Q: The target is the sulfurtransferase TusA from Pseudomonadota: MTPTLELDLTGLKCPLPILRAKKALATLETGQILSVRATDPGAPDDFAAFCRQTGHRLLASGTDNGVFVLVIQHK

The starting nanobody, numbered sequentially along its chain, is: DVQLVESGGGLVQPGGSLRLSCAASGRTDGIDAMGWFRQAPGKEREFIGAIDWDDGFTYYALSEKGRFTISRDNSKNTLYLQMNSLRPEDTAVYYCAAFVDDEYNPFDDYTYWGQGTLVTVSS

Predicted starting complex, target first:
């Protein structure tokens, strides 16, 4: 499924990736998908924790040529 | 510009508590979030937690063990850090940060830093 919104957060350090993703998710409806690219080493764990805390669903967490790709579905 | 002033640091015994404050002034209407960081001697600056200034969503570093609580008072543009059960390894300079959107380029966030307040945990 193609994401509703794609967000490039490469180069940003904690807490900016989480804060920017939260802002982007607020523009989405239930079930819509945000895809995030990030380079902060803590991003995969941070986004997993963020999804647990908020109730959003982390559909995928992986890498593409050293860049983390996080796919989040709005609750 | 945003000015940040931390206060409340000092010497405290292990097991003690301390409440830090960070007052924001200047052009504060663009603040998206505020947060706390610390830097112990010889270590890199470490994220503690942040709070979304619009809705109060609070986010803590994964290493945080639940001894610290971030809160805010919007009417005073003030961020707080309540630190409980303090240990010698919590000794550090604690920094407040404000994260602000650029009015003319909303994709360029600016981070403003306070000068820091020293917390020393020692017998």
């Amino acid at each position: 499924m193609t994401p509703t919104l794609e967000l490039d957060l490469t180069g940003l350090k904690c807490p900016l990736p989480i804060l920017r993703a939260k802002k982007a998710l607020a523009t989405l409806e239930t079930g819509q998908i945000l895809s995030v690219r990030a380079t902060d080493p803590g991003a995969p764990d941070d986004f997993a924790a963020f999804c647990r805390q908020t109730g959003h669903r982390l559909l995928a967490s992986g890498t593409d040529n050293g860049v983390f790709v996080l796919v989040i579905q709005h609750k | 510009d945003v000015q940040l002033v931390e206060s409340g640091g000092g010497l405290v015994q292990p097991g003690g508590s301390l409440r830090l404050s960070c007052a924001a002034s200047g052009r504060t209407d663009g603040i998206d979030a505020m947060g706390w960081f610390r830097q112990a001697p010889g270590k890199e600056r470490e994220f503690i937690g942040a709070i979304d200034w619009d809705d109060g969503f609070t986010y803590y570093a994964l290493s945080e063990k639940g001894r610290f609580t971030i809160s805010r008072d919007n009417s005073k543009n003030t961020l707080y850090l309540q630190m409980n059960s303090l240990r010698p390894e919590d000794t550090a300079v604690y920094y407040c940060a404000a994260f602000v959107d650029d009015e003319y380029n909303p994709f360029d966030d600016y981070t403003y830093w306070g000068q820091g307040t020293l917390v020393t945990v020692s017998s």

A: All structures and binding outcomes here are computed rather than measured.

Q: With that nanobody as the template, what does F57R/F99Y do?

A: In CDR2, Phe57 rests against TusA's Lys22, Phe50, Gln53 and Thr54; in CDR3, Phe99 covers TusA's Pro15, Leu16 and Leu19. Predicted affinity falls. The pose shifts, leaving Arg57 on target Ala49 and hydrogen-bonded to Gln53, while Tyr99 loses Pro15. Lost hydrophobic packing may be responsible.

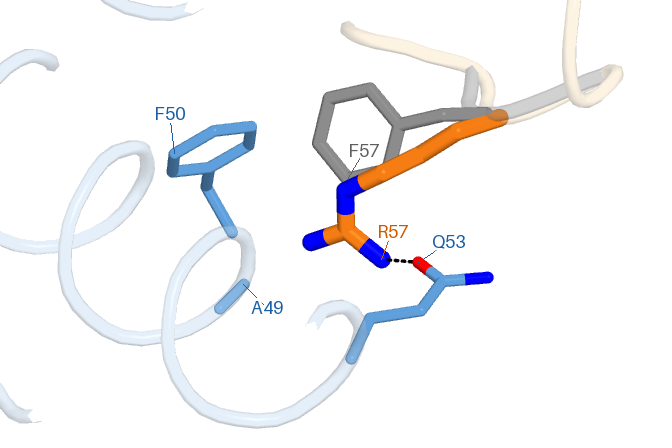
F57R near target Ala49, Phe50 and Gln53, with the old binder overlaid on the new pose (old side chain gray, new orange, target blue). Here and below, any dashes link polar atoms that lie close in one sampled model; the text follows the consensus of the predictions, so the two can differ.

Q: What about F99N/D109R?

A: Phe99 covers that same nonpolar patch, and Asp109 in CDR3 forms a salt bridge with target Arg20. The design scores far below the template. No reliable pose emerges, but removing an aromatic ring and putting positive charge near Arg20 could both hurt.

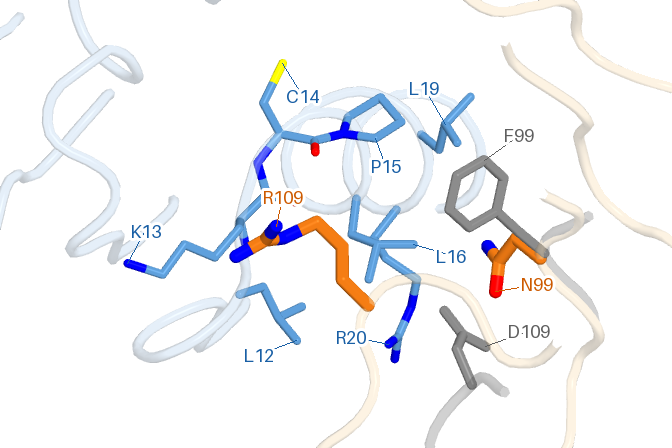
F99N/D109R overlaid on the earlier pose, near target Pro15, Leu16, Leu19 and Arg20.

Q: How does Y59D fare?

A: Tyr59 in CDR2 touches target Pro15, Ile18 and Asp46, hydrogen-bonding to the last. Predicted affinity is about unchanged, and the template stays. Asp59 keeps Ile18 but sits near the like-charged Asp46. New contacts may compensate: Phe57 reaches target Ile18, and binder Phe107 makes a backbone hydrogen bond to target Arg20.

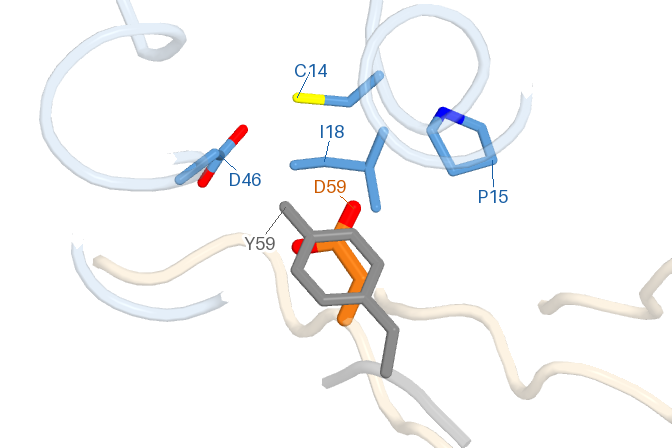
Y59D beside target Pro15, Ile18 and Asp46.

Q: And Y59Q?

A: This replaces the same tyrosine on target Pro15, Ile18 and Asp46. Predicted affinity rises, making this the template. Gln59 holds Pro15 and Ile18 without the hydrogen bond. The same Phe57 and Phe107 contacts appear, and framework Leu62 reaches Asp46. A smaller, neutral side chain may let the surfaces settle without repulsion.

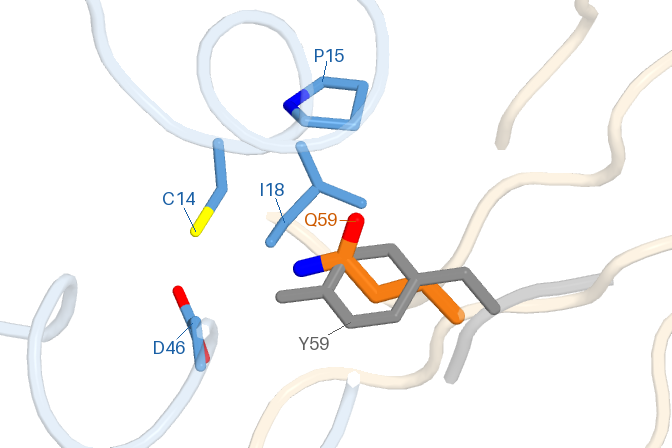
Y59Q beside target Pro15, Ile18 and Asp46.

Q: What happens with D52Q/D101H?

A: Asp52 in CDR2 and Asp101 in CDR3 form salt bridges with target Lys22 and Lys23, respectively. The pair scores below the template. Gln52 hydrogen-bonds to Lys22, His101 only grazes Lys23, and Phe57 loses target Lys22 and Thr54. Binder Asp54 picks up Lys22, but probably cannot make up for the lost charge pairing.

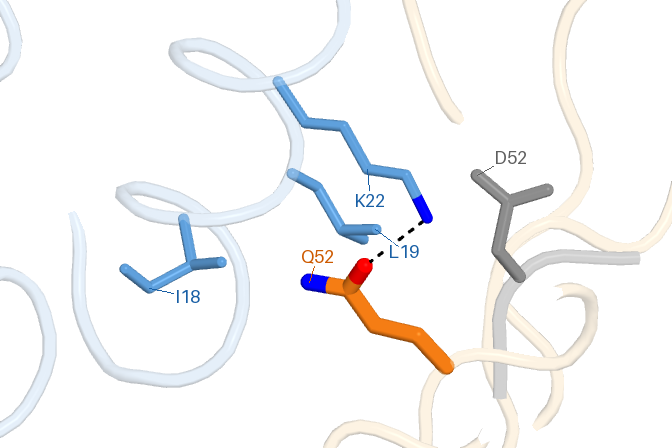
D52Q with target Ile18, Leu19 and Lys22.

Q: What does A50L/D108Y do?

A: Ala50 in CDR2 sits on target Pro15, while Asp108 in CDR3 hardly reaches target Arg20. Predicted affinity falls. Leu50 still meets Pro15 and Tyr108 lies against Arg20, so the contacts do not explain the drop.

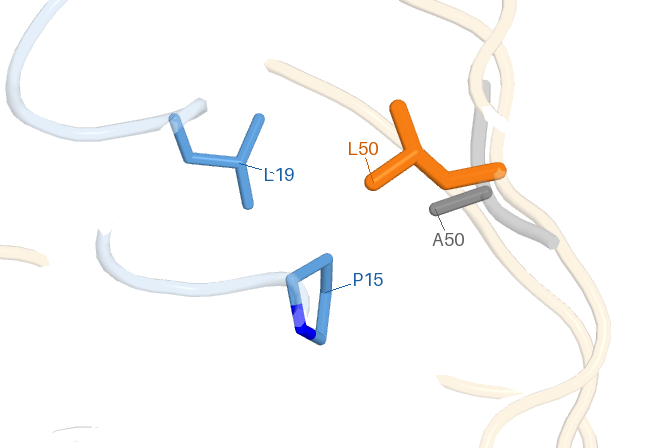
A50L with target Pro15 and Leu19.

Q: How about D109L?

A: In the current template, Asp109 pairs with target Lys23. The design scores above the template and replaces it. Leu109 nestles against target Leu16, Leu19 and Lys23, and Phe107 gains target Thr27. Covering the leucines and the lysine's hydrocarbon stem is probably worth more than the salt bridge.

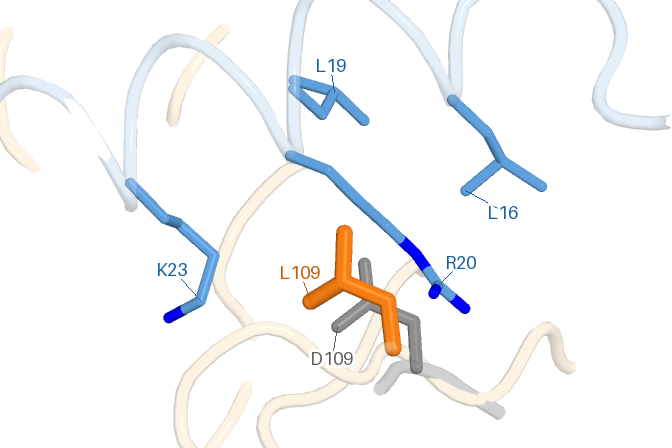
D109L among target Leu16, Leu19, Arg20 and Lys23.

Q: What comes of D32Y/F107L?

A: Asp32 in CDR1 just brushes target Leu19 and Lys23. Phe107 in CDR3 contacts target Leu5, Leu7, Lys23, Ala24 and Thr27, besides its backbone bond to Arg20. Predicted affinity rises, and both changes enter the template.

Tyr32 lies on Leu19 and Lys23 and hydrogen-bonds to the lysine's backbone. Leu107 keeps only Ala24 and the Arg20 bond, while framework Phe37 reaches target Pro15. The tyrosine's fuller contact could help, as could a less bulky CDR3, but neither change is tested alone.

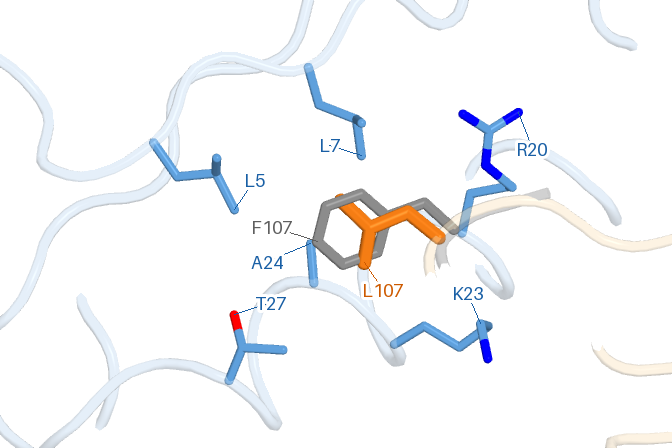
F107L near target Leu5, Leu7, Arg20, Lys23, Ala24 and Thr27.

Q: And Y32N/Q59D?

A: Tyr32 lies on target Leu19 and Lys23, and Gln59 on target Pro15 and Ile18. This design scores below the template. Asn32 scarcely reaches its neighbors, and Asp59 loses the packing while facing target Asp46. Binder Thr58 also loses its backbone bond to target Gln53. Shorter reach and repulsion may both contribute.

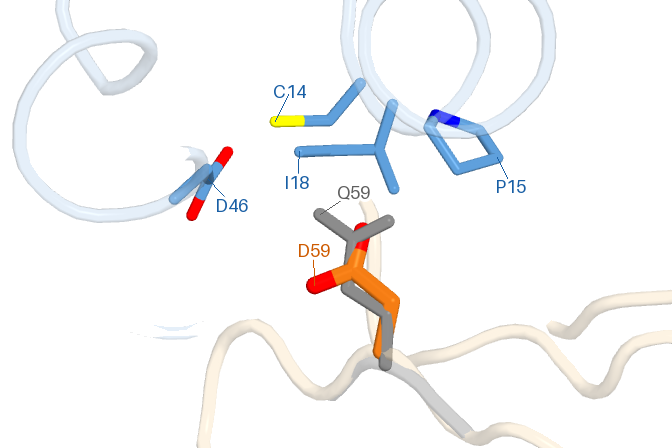
Q59D beside target Pro15, Ile18 and Asp46.

Q: What does L109W do?

A: Leu109 now touches target Leu16, Leu19, Arg20 and Lys23. Predicted affinity falls sharply. Trp109 gains target Leu12 but leaves Leu19 and Lys23, and the binder's Tyr32 and Pro106 lose their hydrogen bonds to Lys23. The large ring seems to disturb the surrounding fit.

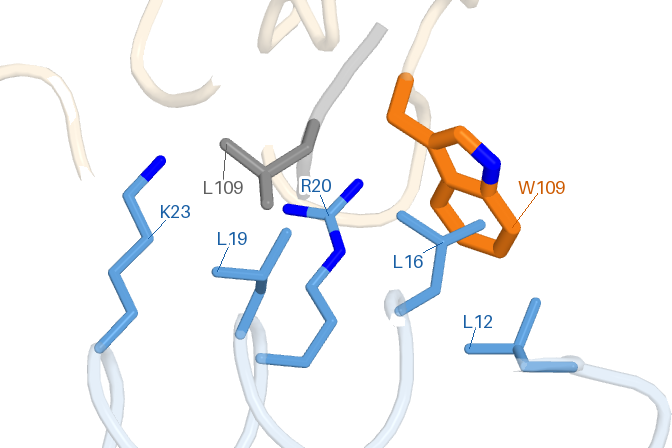
L109W among target Leu12, Leu16, Leu19, Arg20 and Lys23.

Q: What about F99Y alone?

A: Phe99 covers target Pro15, Leu16 and Leu19. The design scores about level with the template and is not kept. Tyr99 preserves that packing, although Thr58 loses its bond to target Gln53. The ring appears to be what matters. This hints that F57R drove the earlier F57R/F99Y loss, though the template differs.

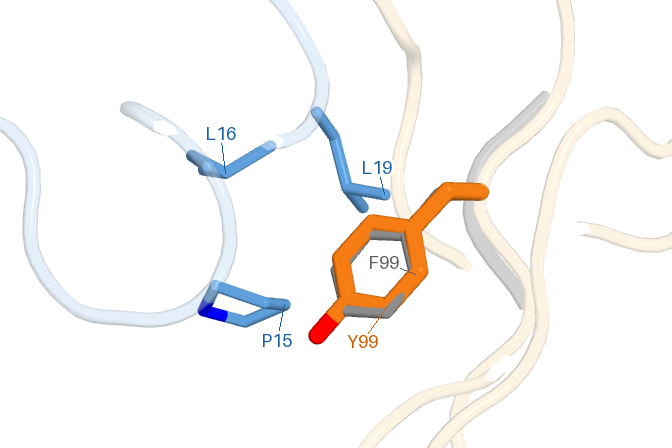
F99Y against target Pro15, Leu16 and Leu19.

Q: How does Q59M fare?

A: Gln59 rests on target Pro15 and Ile18. Predicted affinity holds steady, so glutamine stays. Met59 makes the same contacts, suggesting that a neutral side chain of similar length serves without the amide.

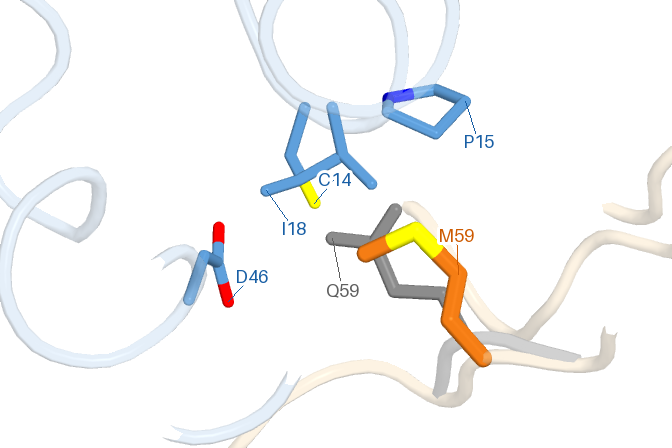
Q59M beside target Pro15, Ile18 and Asp46.

Q: And F57L?

A: Phe57 spans target Ile18, Lys22, Phe50, Gln53 and Thr54. There is little difference in predicted affinity, and the template stands. Leu57 gives up Ile18 and Thr54 but keeps the rest, apparently enough hydrophobic cover.

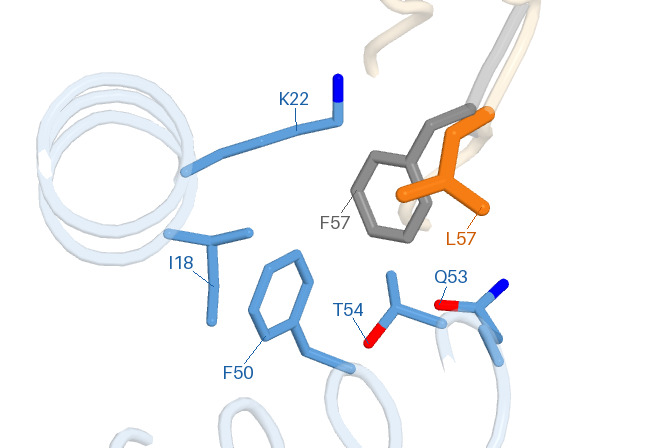
F57L with target Ile18, Lys22, Phe50, Gln53 and Thr54.

Q: What happens with L109Y?

A: Leu109 sits among target Leu16, Leu19, Arg20 and Lys23. Tyrosine scores below the template. It touches only Arg20, while Tyr32 loses its bond to Lys23 and Phe37 leaves target Pro15. Like tryptophan, it probably cannot fit where branched leucine does.

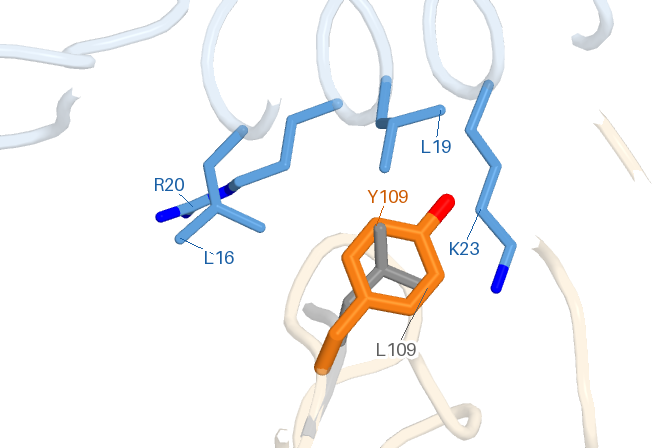
L109Y among target Leu16, Leu19, Arg20 and Lys23.

Q: What does Q59S/F99V do?

A: Both original residues touch target Pro15, with Gln59 also on Ile18 and Phe99 on Leu16 and Leu19. Predicted affinity falls steeply. The pose is too uncertain to read, but shortening both side chains may leave the nonpolar patch uncovered.

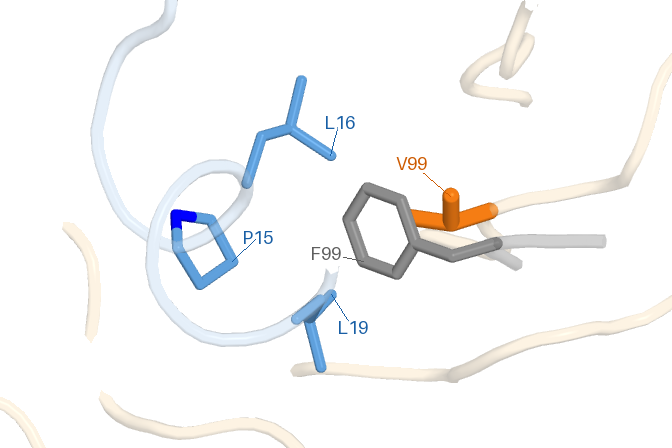
F99V with target Pro15, Leu16 and Leu19.

Q: How about Y32E/Q59Y?

A: Tyr32 engages target Leu19 and Lys23, and Gln59 meets target Pro15 and Ile18. The design scores far below the template, with no dependable pose. Glutamate may forfeit the ring's packing, and position 59 returns to a residue that scored below glutamine, but their shares cannot be separated.

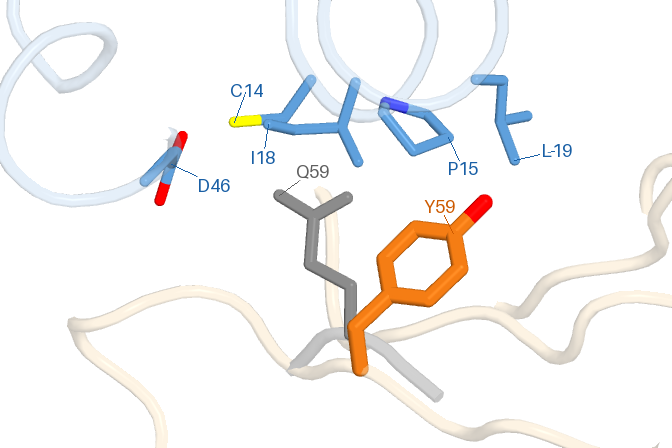
Q59Y overlaid on the earlier pose, near target Pro15, Ile18, Leu19 and Asp46.

Q: Which design is best overall?

A: D32Y/Y59Q/F107L/D109L scores far above the start, with a confidently predicted interface: DVQLVESGGGLVQPGGSLRLSCAASGRTDGIYAMGWFRQAPGKEREFIGAIDWDDGFTQYALSEKGRFTISRDNSKNTLYLQMNSLRPEDTAVYYCAAFVDDEYNPLDLYTYWGQGTLVTVSS

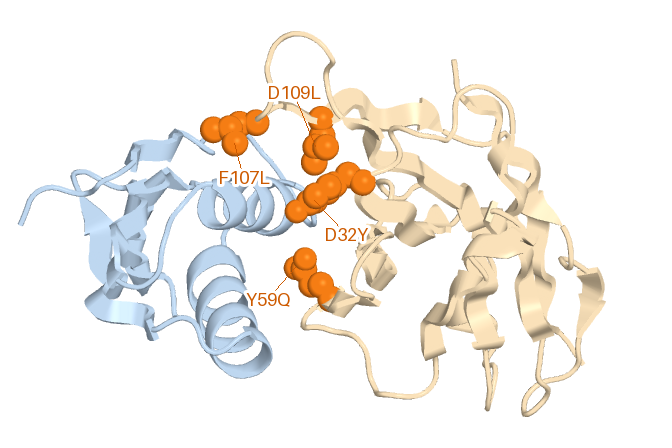
The final complex, with TusA pale blue, the nanobody pale orange and changed side chains as orange spheres.

Q: What does this target want from a binder?

A: The predictions favor close-fitting nonpolar cover over TusA's Pro15, Leu16, Ile18 and Leu19. On the binder, that means phenylalanine or tyrosine at 99, leucine at 109, and glutamine or methionine at 59, with Phe37, Phe47 and Ala50 around the proline. Phenylalanine or leucine at 57 covers target Phe50, and Tyr32 and Leu107 are favored as a pair.

Around this patch, the modelled interface matches acidic binder residues to basic target ones: Asp52 and Asp55 to Lys22, Asp101 to Lys23, and Asp108 to Arg20.

The predictions argue against tryptophan or tyrosine at 109. With less certainty, since these changes come in pairs, they also disfavor small residues at 99, arginine at 57, asparagine or glutamate at 32, enlarging 50 and 108 together, and removing the charges at both 52 and 101.